The starting design is a 92-residue minibinder that rests helices 1, 2 and 5, along with a loop and a little of helix 6, against a response regulatory domain-containing protein from Bacteroidota. Every structure here, and every gain, loss or lack of change, is a computed estimate rather than a measurement.

Target: MNVSNQYPTNVLIAEDDDEDYLIFSLAIEELSFKVILSRAENGDILFKLLDEKNPDIVFLDLLMPCKDGRQCLREIRSNRKYDSIPIIVYTSLSDLQNIEFCYREGSNLYAIKPHTLLELKTILEKIFSIDWKKVLYFPPRSMFVLNPQ

Starting binder: MSRRERTLAEFFSDPHYALLVLEGAEIVERAGGELSFEEFKRRLEASEAYRRFLESGGDISEVQALRYYRAFLDNPELRREVIAQVRRRFAQ

Predicted structure:
């Protein structure tokens, strides 16, 4: 890391499932750079933490009990103060309707929850290979869904 | 362990899409940062870059176009970096 990167990356994940959060946190800990990880267990907490933590990147599960992730995505993208924050959908939902919704509503990438920690680390490495602070990236449709391989 | 930052050009592996994004940045740059979204769309859709992108089978949503427009309007440094990086990869 160069000197300009001395501050940790602030990651916010919206995830209500404790096991999925634990697996995500383990994969984050294996990254080669420092991350501050915050968790929102529902949509209300997500919006509180968006303002309090000013995250560098948001991982958003569509399956949340109160104010589901699709409503959260739409609301985030309706507010210009969050325009610079990349939103990575991270969800077990793999159907075309949800993928198309997220693409059209302005998610930056769509990651289907993998089955193994190794696959999750690969996905995270692809996501963090982008310097989101310097680069605003919205992929074409063909590159929107991340491949764990 | 050191991690090399990926450039915008490396992530834009589709040259038709990269050139479309470049055209968007150049439209805002030429307008001096004062441009409505409707005028941005009109200029983008009239461009050769847009035509070639559609011919390649490309698809861009209006939300994506709006997000790039807002980002380029609000962030001249980002706009100029996109122009420089894409030109370096695809115009040289």
């Amino acid at each position: 890391m160069n000197v300009s990167n001395q501050y940790p990356t602030n990651v916010l994940i919206a995830e209500d499932d404790d096991e999925d959060y634990l697996i995500f946190s383990l994969a984050i800990e294996e990254l080669s750079f420092k991350v501050i990880l915050s968790r929102a267990e529902n949509g209300d907490i997500l919006f509180k933490l968006l303002d309090e933590k000013n995250p560098d990147i948001v991982f958003l599960d569509l399956l949340m009990p109160c104010k589901d992730g699709r409503q959260c995505l739409r609301e985030i993208r309706s507010n210009r103060k969050y325009d610079s924050i990349p939103i990575i959908v991270y969800t077990s939902l793999s159907d075309l309707q949800n993928i198309e919704f997220c693409y059209r509503e302005g998610s930056n990438l769509y990651a289907i929850k993998p089955h193994t920690l190794l696959e999750l680390k690969t996905i995270l490495e692809k996501i963090f290979s982008i310097d989101w602070k310097k680069v605003l990236y919205f992929p074409p449709r063909s590159m929107f869904v991340l491949n764990p391989q | 362990m050191s991690r090399r930052e990926r450039t915008l050009a490396e992530f834009f592996s589709d040259p038709h899409y990269a050139l479309l994004v470049l055209e968007g940045a150049e439209i805002v740059e030429r307008a001096g940062g004062e441009l409505s979204f409707e005028e941005f769309k009109r200029r983008l859709e009239a461009s050769e870059a847009y035509r070639r992108f559609l011919e390649s089978g490309g698809d861009i949503s209006e939300v994506q176009a709006l997000r790039y427009y807002r980002a380029f309007l609000d962030n001249p440094e980002l706009r100029r970096e996109v122009i420089a990086q894409v030109r370096r990869r695809f115009a040289q």

The binder covers the target's largely hydrophobic stretch from Val135 to Pro140, with salt bridges nearby. Each mutant is made from the baseline, the best design so far. Swapped residues belong to the binder, and the partners they touch belong to the target.

## Mutant 1

Problem: Arg67 salt-bridges to Asp83 and touches Arg77 and Phe138, while Leu78 rests on Leu136. What happens with glutamate in place of Arg67 and valine in place of Leu78?

Solution: The pair is predicted to weaken binding greatly, and no reliable pose emerges. Glutamate may repel Asp83, though the shorter valine could also contribute.

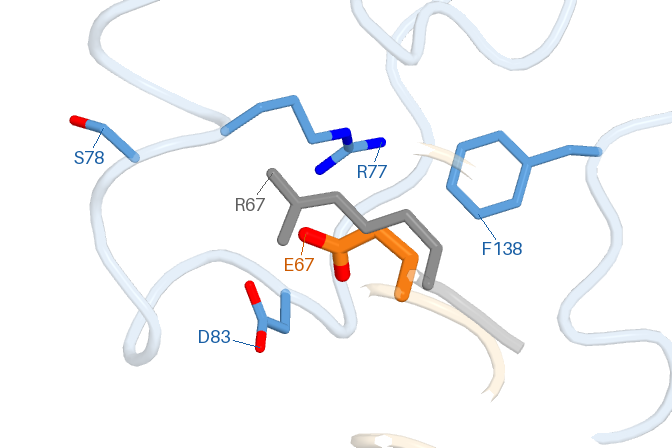
Glutamate in place of Arg67 near target Arg77, Asp83 and Phe138, with the old side chain gray, the new orange and the target blue. In every panel, a dashed line is a polar contact in that particular model; a bond that most other predictions lack is treated as absent in the text.

## Mutant 2

Problem: Glu5 lies against the like-charged Asp131, Arg6 contacts Ser129, and loop residue Ser61 grazes Tyr103 and Arg104. How does arginine in place of Glu5 fare, with glutamine in place of both Arg6 and Ser61?

Solution: The swaps are predicted to be harmless, and the baseline stays. Arg5 salt-bridges to Asp131, Gln6 keeps a backbone bond to Ser129, and Gln61 meets Tyr103. The pose shifts and binder Gln64 rearranges its hydrogen bonds, perhaps offsetting any gain.

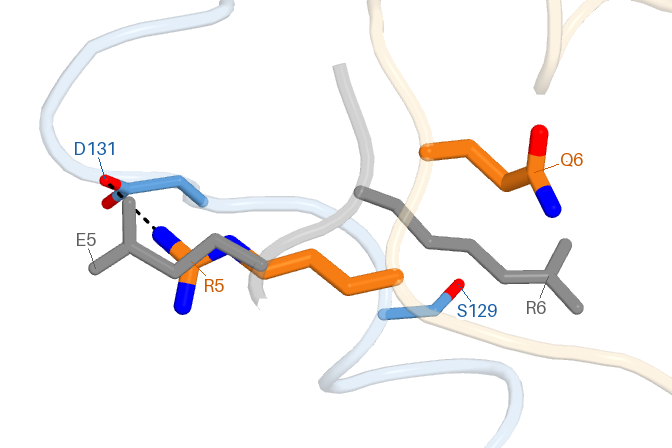
Arginine and glutamine in place of Glu5 and Arg6 near target Ser129 and Asp131, with the old binder overlaid on the new pose.

## Mutant 3

Problem: Glu5 touches Asp131, and Val63 sits against Arg104 and Glu105. What follows from aspartate in place of Glu5 and threonine in place of Val63?

Solution: The calculation is indifferent, so neither swap is kept. Thr63 hydrogen-bonds to the Arg104 backbone, but Asp5 leaves the target and helix 1 loses hydrophobic contacts, possibly an even trade.

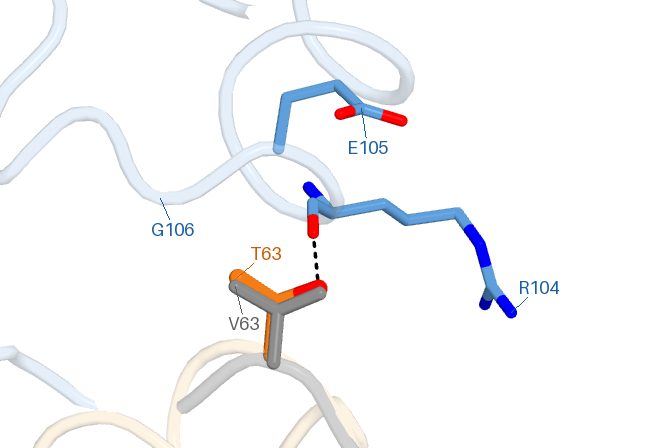
Threonine in place of Val63 beside target Arg104, Glu105 and Gly106.

## Mutant 4

Problem: Phe12 leans on Tyr137. In the loop, Asp59 bonds to Tyr103 and Arg141, and Ile60 brushes Tyr103. What about arginine in place of Phe12, asparagine in place of Asp59 and valine in place of Ile60?

Solution: This mutant is disfavored by the calculation and has no dependable pose. Losing aromatic packing or the Arg141 salt bridge could be responsible.

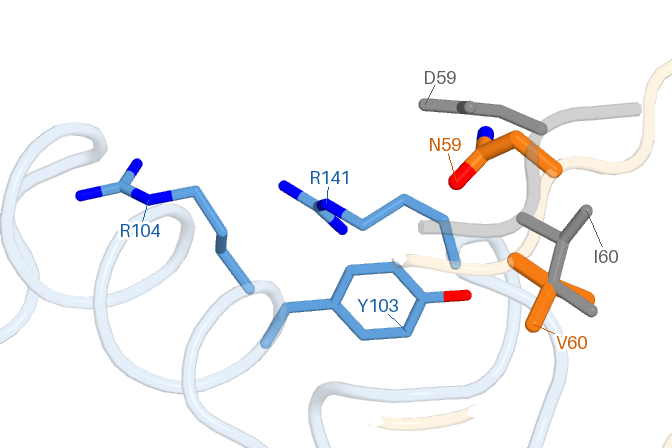
Asparagine and valine in place of Asp59 and Ile60 near target Tyr103, Arg104 and Arg141.

## Mutant 5

Problem: Tyr68 touches Leu136 and Phe138 and bonds to the latter's backbone, Arg67 pairs with Asp83, and Ile60 skims Tyr103. What comes of tyrosine in place of Ile60, serine in place of Arg67 and glutamate in place of Tyr68?

Solution: Together they are predicted to be very harmful, leaving the pose uncertain. Plausibly, removing a salt bridge while putting charge against hydrophobic residues costs too much.

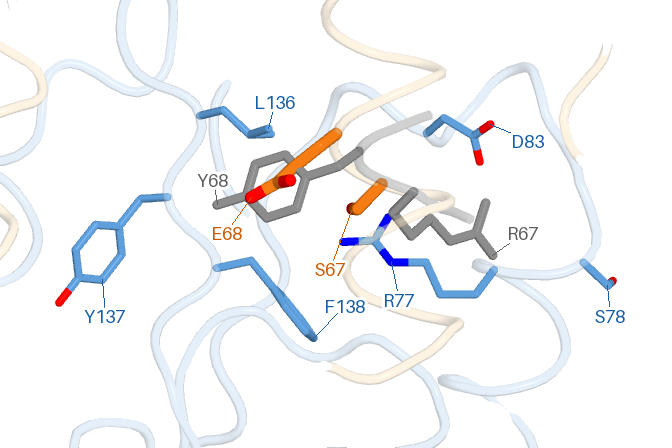
Serine and glutamate in place of Arg67 and Tyr68 near target Arg77, Asp83, Leu136 and Phe138.

## Mutant 6

Problem: In helix 1, Arg3 only grazes Ser32, Phe33 and Glu125, while Arg6 shares a backbone hydrogen bond with Ser129. What do glutamate in place of Arg3 and alanine in place of Arg6 do?

Solution: They are predicted to strengthen binding greatly, and this becomes the baseline. Neither new residue holds a steady contact, so the benefit probably comes through a shifted pose, in which binder Arg4, Thr7 and Glu10 reach target Asp131, Ile130 and Met143, respectively.

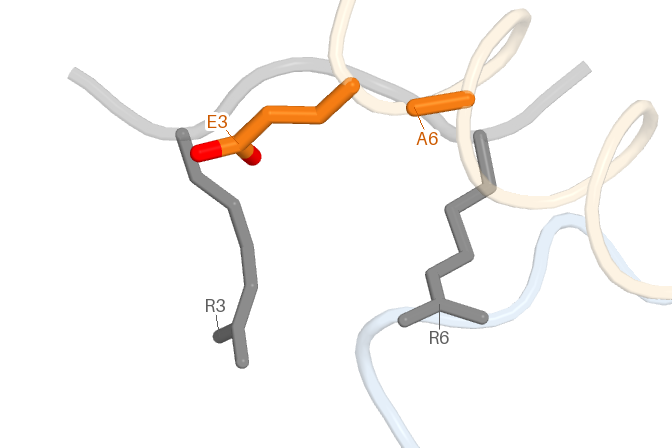
Glutamate and alanine in place of Arg3 and Arg6, with the old binder overlaid on the new pose and no target residue near enough to draw.

## Mutant 7

Problem: Arg4 now salt-bridges to Asp131, and Gln64 lies on Tyr103 and Phe138, bonding to the Tyr103 backbone. How do serine in place of Arg4 and isoleucine in place of Gln64 fare?

Solution: The calculation strongly disfavors them. Both residues keep their neighbors, but the salt bridge and hydrogen bond vanish and the pose moves. Isoleucine's lack of a polar group may matter here.

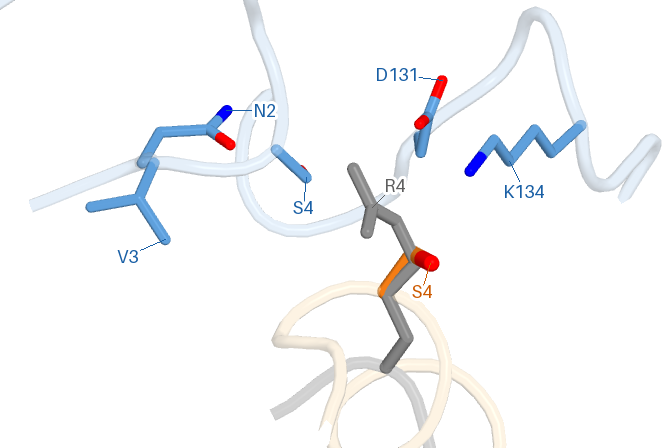
Serine in place of Arg4 near target Asp131 and Lys134.

## Mutant 8

Problem: Thr7 touches Ile130, and Val63 touches Glu105. What results from phenylalanine in place of Thr7 and threonine in place of Val63?

Solution: Binding is predicted to weaken sharply. Phe7 reaches Ile130 and Tyr137 and Thr63 bonds to the Arg104 backbone, but binder Phe11 loses target Pro140 and Met143. Since Thr63 was tolerated in mutant 3, the bulky ring is the likelier cause.

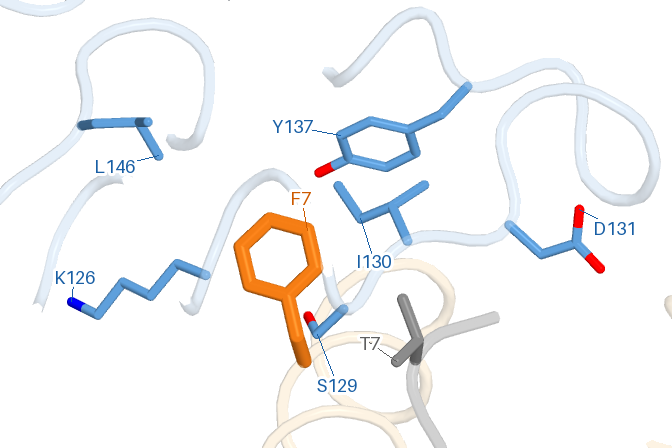
Phenylalanine in place of Thr7 near target Ile130, Asp131 and Tyr137.

## Mutant 9

Problem: Tyr17 in helix 2 covers Phe138 through Pro140 and bonds to the Phe138 backbone, while Arg4 and Thr7 hold Asp131 and Ile130. What about leucine in place of Tyr17, with serine in place of both Arg4 and Thr7?

Solution: The set is predicted to be very harmful. Ser7 retains Ile130, Ser4 scarcely reaches the target, and Leu17 touches only Pro140. Losing tyrosine's ring and hydroxyl is a likely contributor.

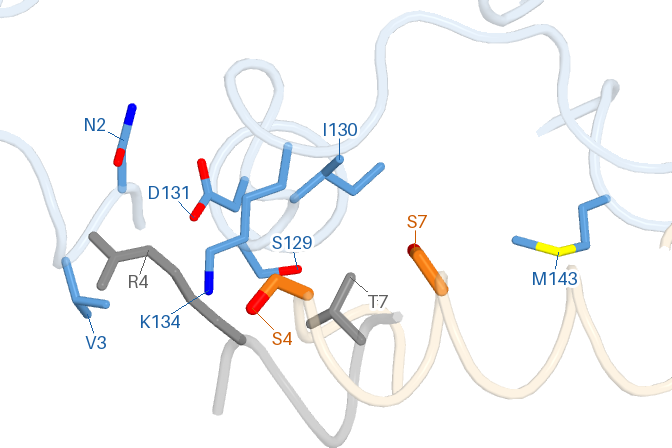
Serines in place of Arg4 and Thr7 near target Ser129, Ile130 and Asp131.

## Mutant 10

Problem: Val21 in helix 2 meets Tyr137, Arg4 meets Asp131, and Thr7 meets Ile130. What follows from glutamine in place of Arg4, phenylalanine in place of Thr7 and leucine in place of Val21?

Solution: The mutant is heavily disfavored by the calculation. Gln4 bonds to the Asp131 backbone, Phe7 adds Val135 and Met143, and Leu21 moves to Leu136. Binder Tyr17 loses packing against Phe138 and Pro139, suggesting that the added bulk displaces it.

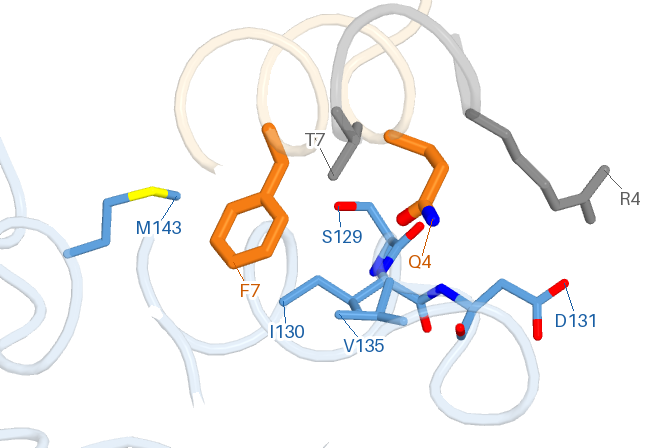
Glutamine and phenylalanine in place of Arg4 and Thr7 near target Ile130, Asp131, Val135 and Met143, with the old binder overlaid on the new pose.

## Mutant 11

Problem: Gln64 contacts Tyr103 and Phe138, and Arg4 pairs with Asp131. What happens with serine in place of Arg4 and arginine in place of Gln64?

Solution: These swaps are predicted to weaken binding greatly. Arg64 adds backbone bonds to Phe138 and Pro139, yet Ser4 disengages and binder Phe11, Tyr17 and Val21 each lose packing. Extra hydrogen bonds apparently cannot compensate.

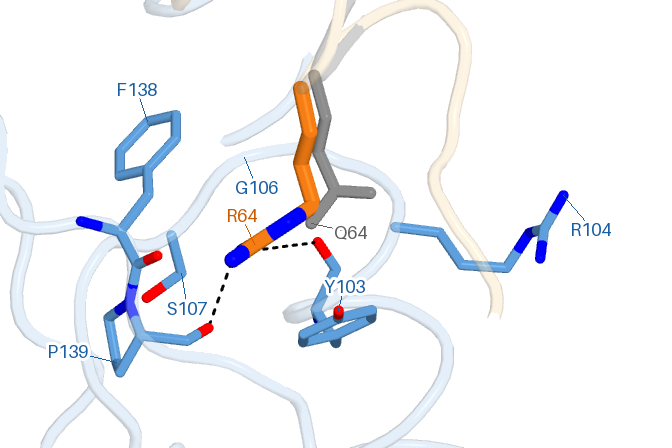
Arginine in place of Gln64 near target Tyr103, Phe138 and Pro139.

## Mutant 12

Problem: Glu3 and Leu19 have no steady partners, and Tyr68 now lies on Tyr137 and Phe138. How do arginine in place of Glu3, alanine in place of Leu19 and methionine in place of Tyr68 fare?

Solution: The combination is predicted to be helpful and becomes the baseline. The restored Arg3 touches Ser129, Ala19 stays off the target, and Met68 keeps both aromatic partners. Flexible methionine may fit those rings well, though its effect is not isolated.

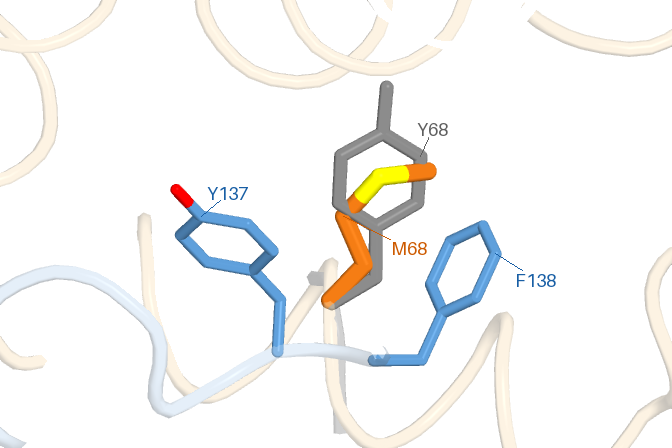
Methionine in place of Tyr68 against target Tyr137 and Phe138.

## Mutant 13

Problem: Phe11 nestles among Ile130, Val135, Pro139, Pro140 and Met143, and Arg4 still pairs with Asp131. What comes of serine in place of Arg4 and tyrosine in place of Phe11?

Solution: The calculation favors the pair, and both carry forward. Ser4 touches Lys134, while Tyr11 keeps every partner except Ile130. These contacts do not explain the gain, but the result suggests that Ser4 alone did not sink mutants 7, 9 and 11.

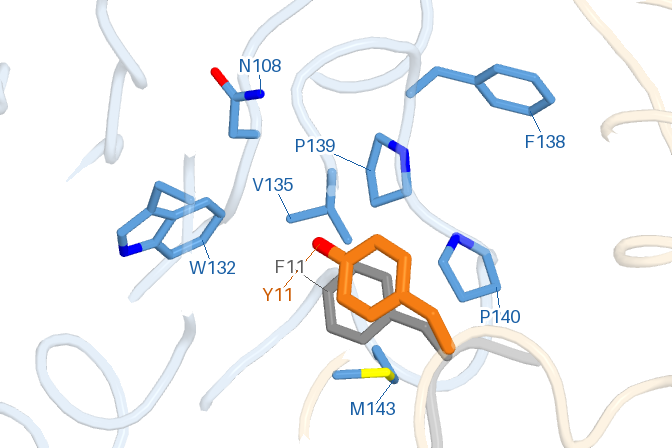
Tyrosine in place of Phe11 among target Val135, Pro139, Pro140 and Met143.

## Mutant 14

Problem: Glu10 and Asp74 salt-bridge to Lys126 and Arg80, respectively, and Phe72 rests on Tyr137. What about aspartate in place of Glu10, arginine in place of Phe72 and leucine in place of Asp74?

Solution: Predicted binding weakens greatly. Arg72 reaches Lys133, Leu136 and Tyr137, but Asp10 keeps only Met143 and Leu74 has no steady partner. The two lost salt bridges may account for it.

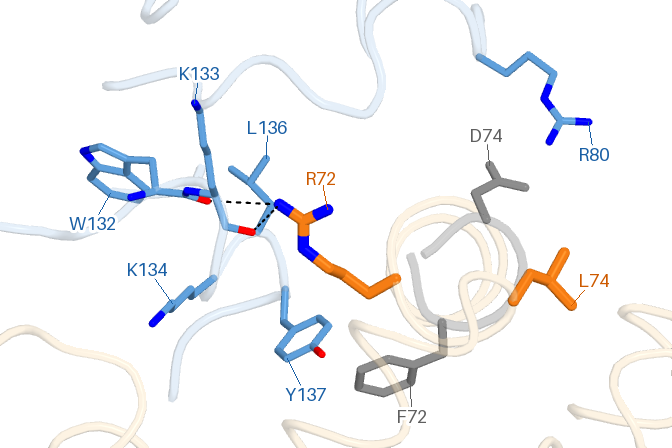
Arginine and leucine in place of Phe72 and Asp74 near target Arg80, Lys133, Leu136 and Tyr137.

## Mutant 15

Problem: Leu8 touches Lys134, Val21 touches Tyr137, and Asp74 pairs with Arg80. What results from methionine in place of Leu8, tryptophan in place of Val21 and tyrosine in place of Asp74?

Solution: The trio is strongly disfavored by the calculation. Met8 only grazes Lys134, Trp21 trades Tyr137 for Leu136 and Phe138, and Tyr74 meets Arg80 without a salt bridge. Added bulk and lost charge are both plausible causes.

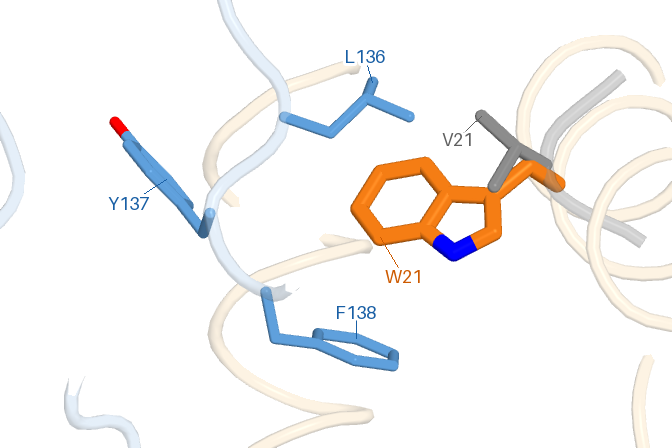
Tryptophan in place of Val21 near target Leu136, Tyr137 and Phe138.

## What the predictions favor

Mutant 13 is the best overall, predicted to bind far more strongly than the start. It carries Ser4, Ala6, Tyr11, Ala19 and Met68.

Final binder: MSRSEATLAEYFSDPHYAALVLEGAEIVERAGGELSFEEFKRRLEASEAYRRFLESGGDISEVQALRMYRAFLDNPELRREVIAQVRRRFAQ

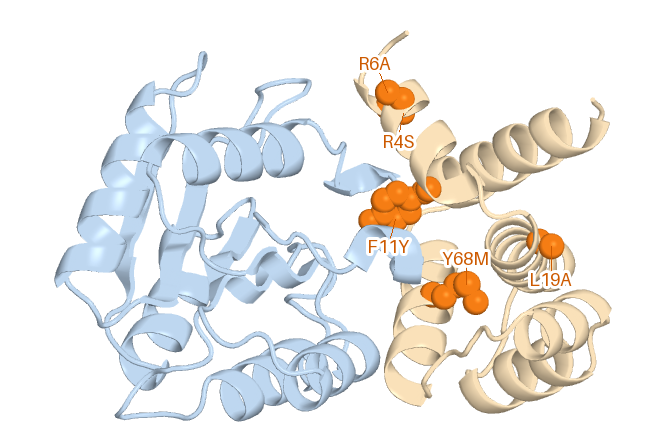
The final complex, with the target pale blue, the binder pale orange and side chains that differ from the start as orange spheres.

Because swaps came in groups, preferences at single positions are inferences. The predictions favor covering target Val135 through Pro140 with aromatic rings at binder positions 11, 12, 17 and 72, a compact valine at 21 and a hydrophobic residue such as methionine at 68. Around that patch they favor polar partners: binder Gln64 for the target's Tyr103 backbone, Arg67 for target Asp83, and acids at 10, 59 and 74 for target Lys126, Arg141 and Arg80. They argue against bulk at binder positions 7 and 21, charge at 12, 68 and 72, and giving up those salt bridges.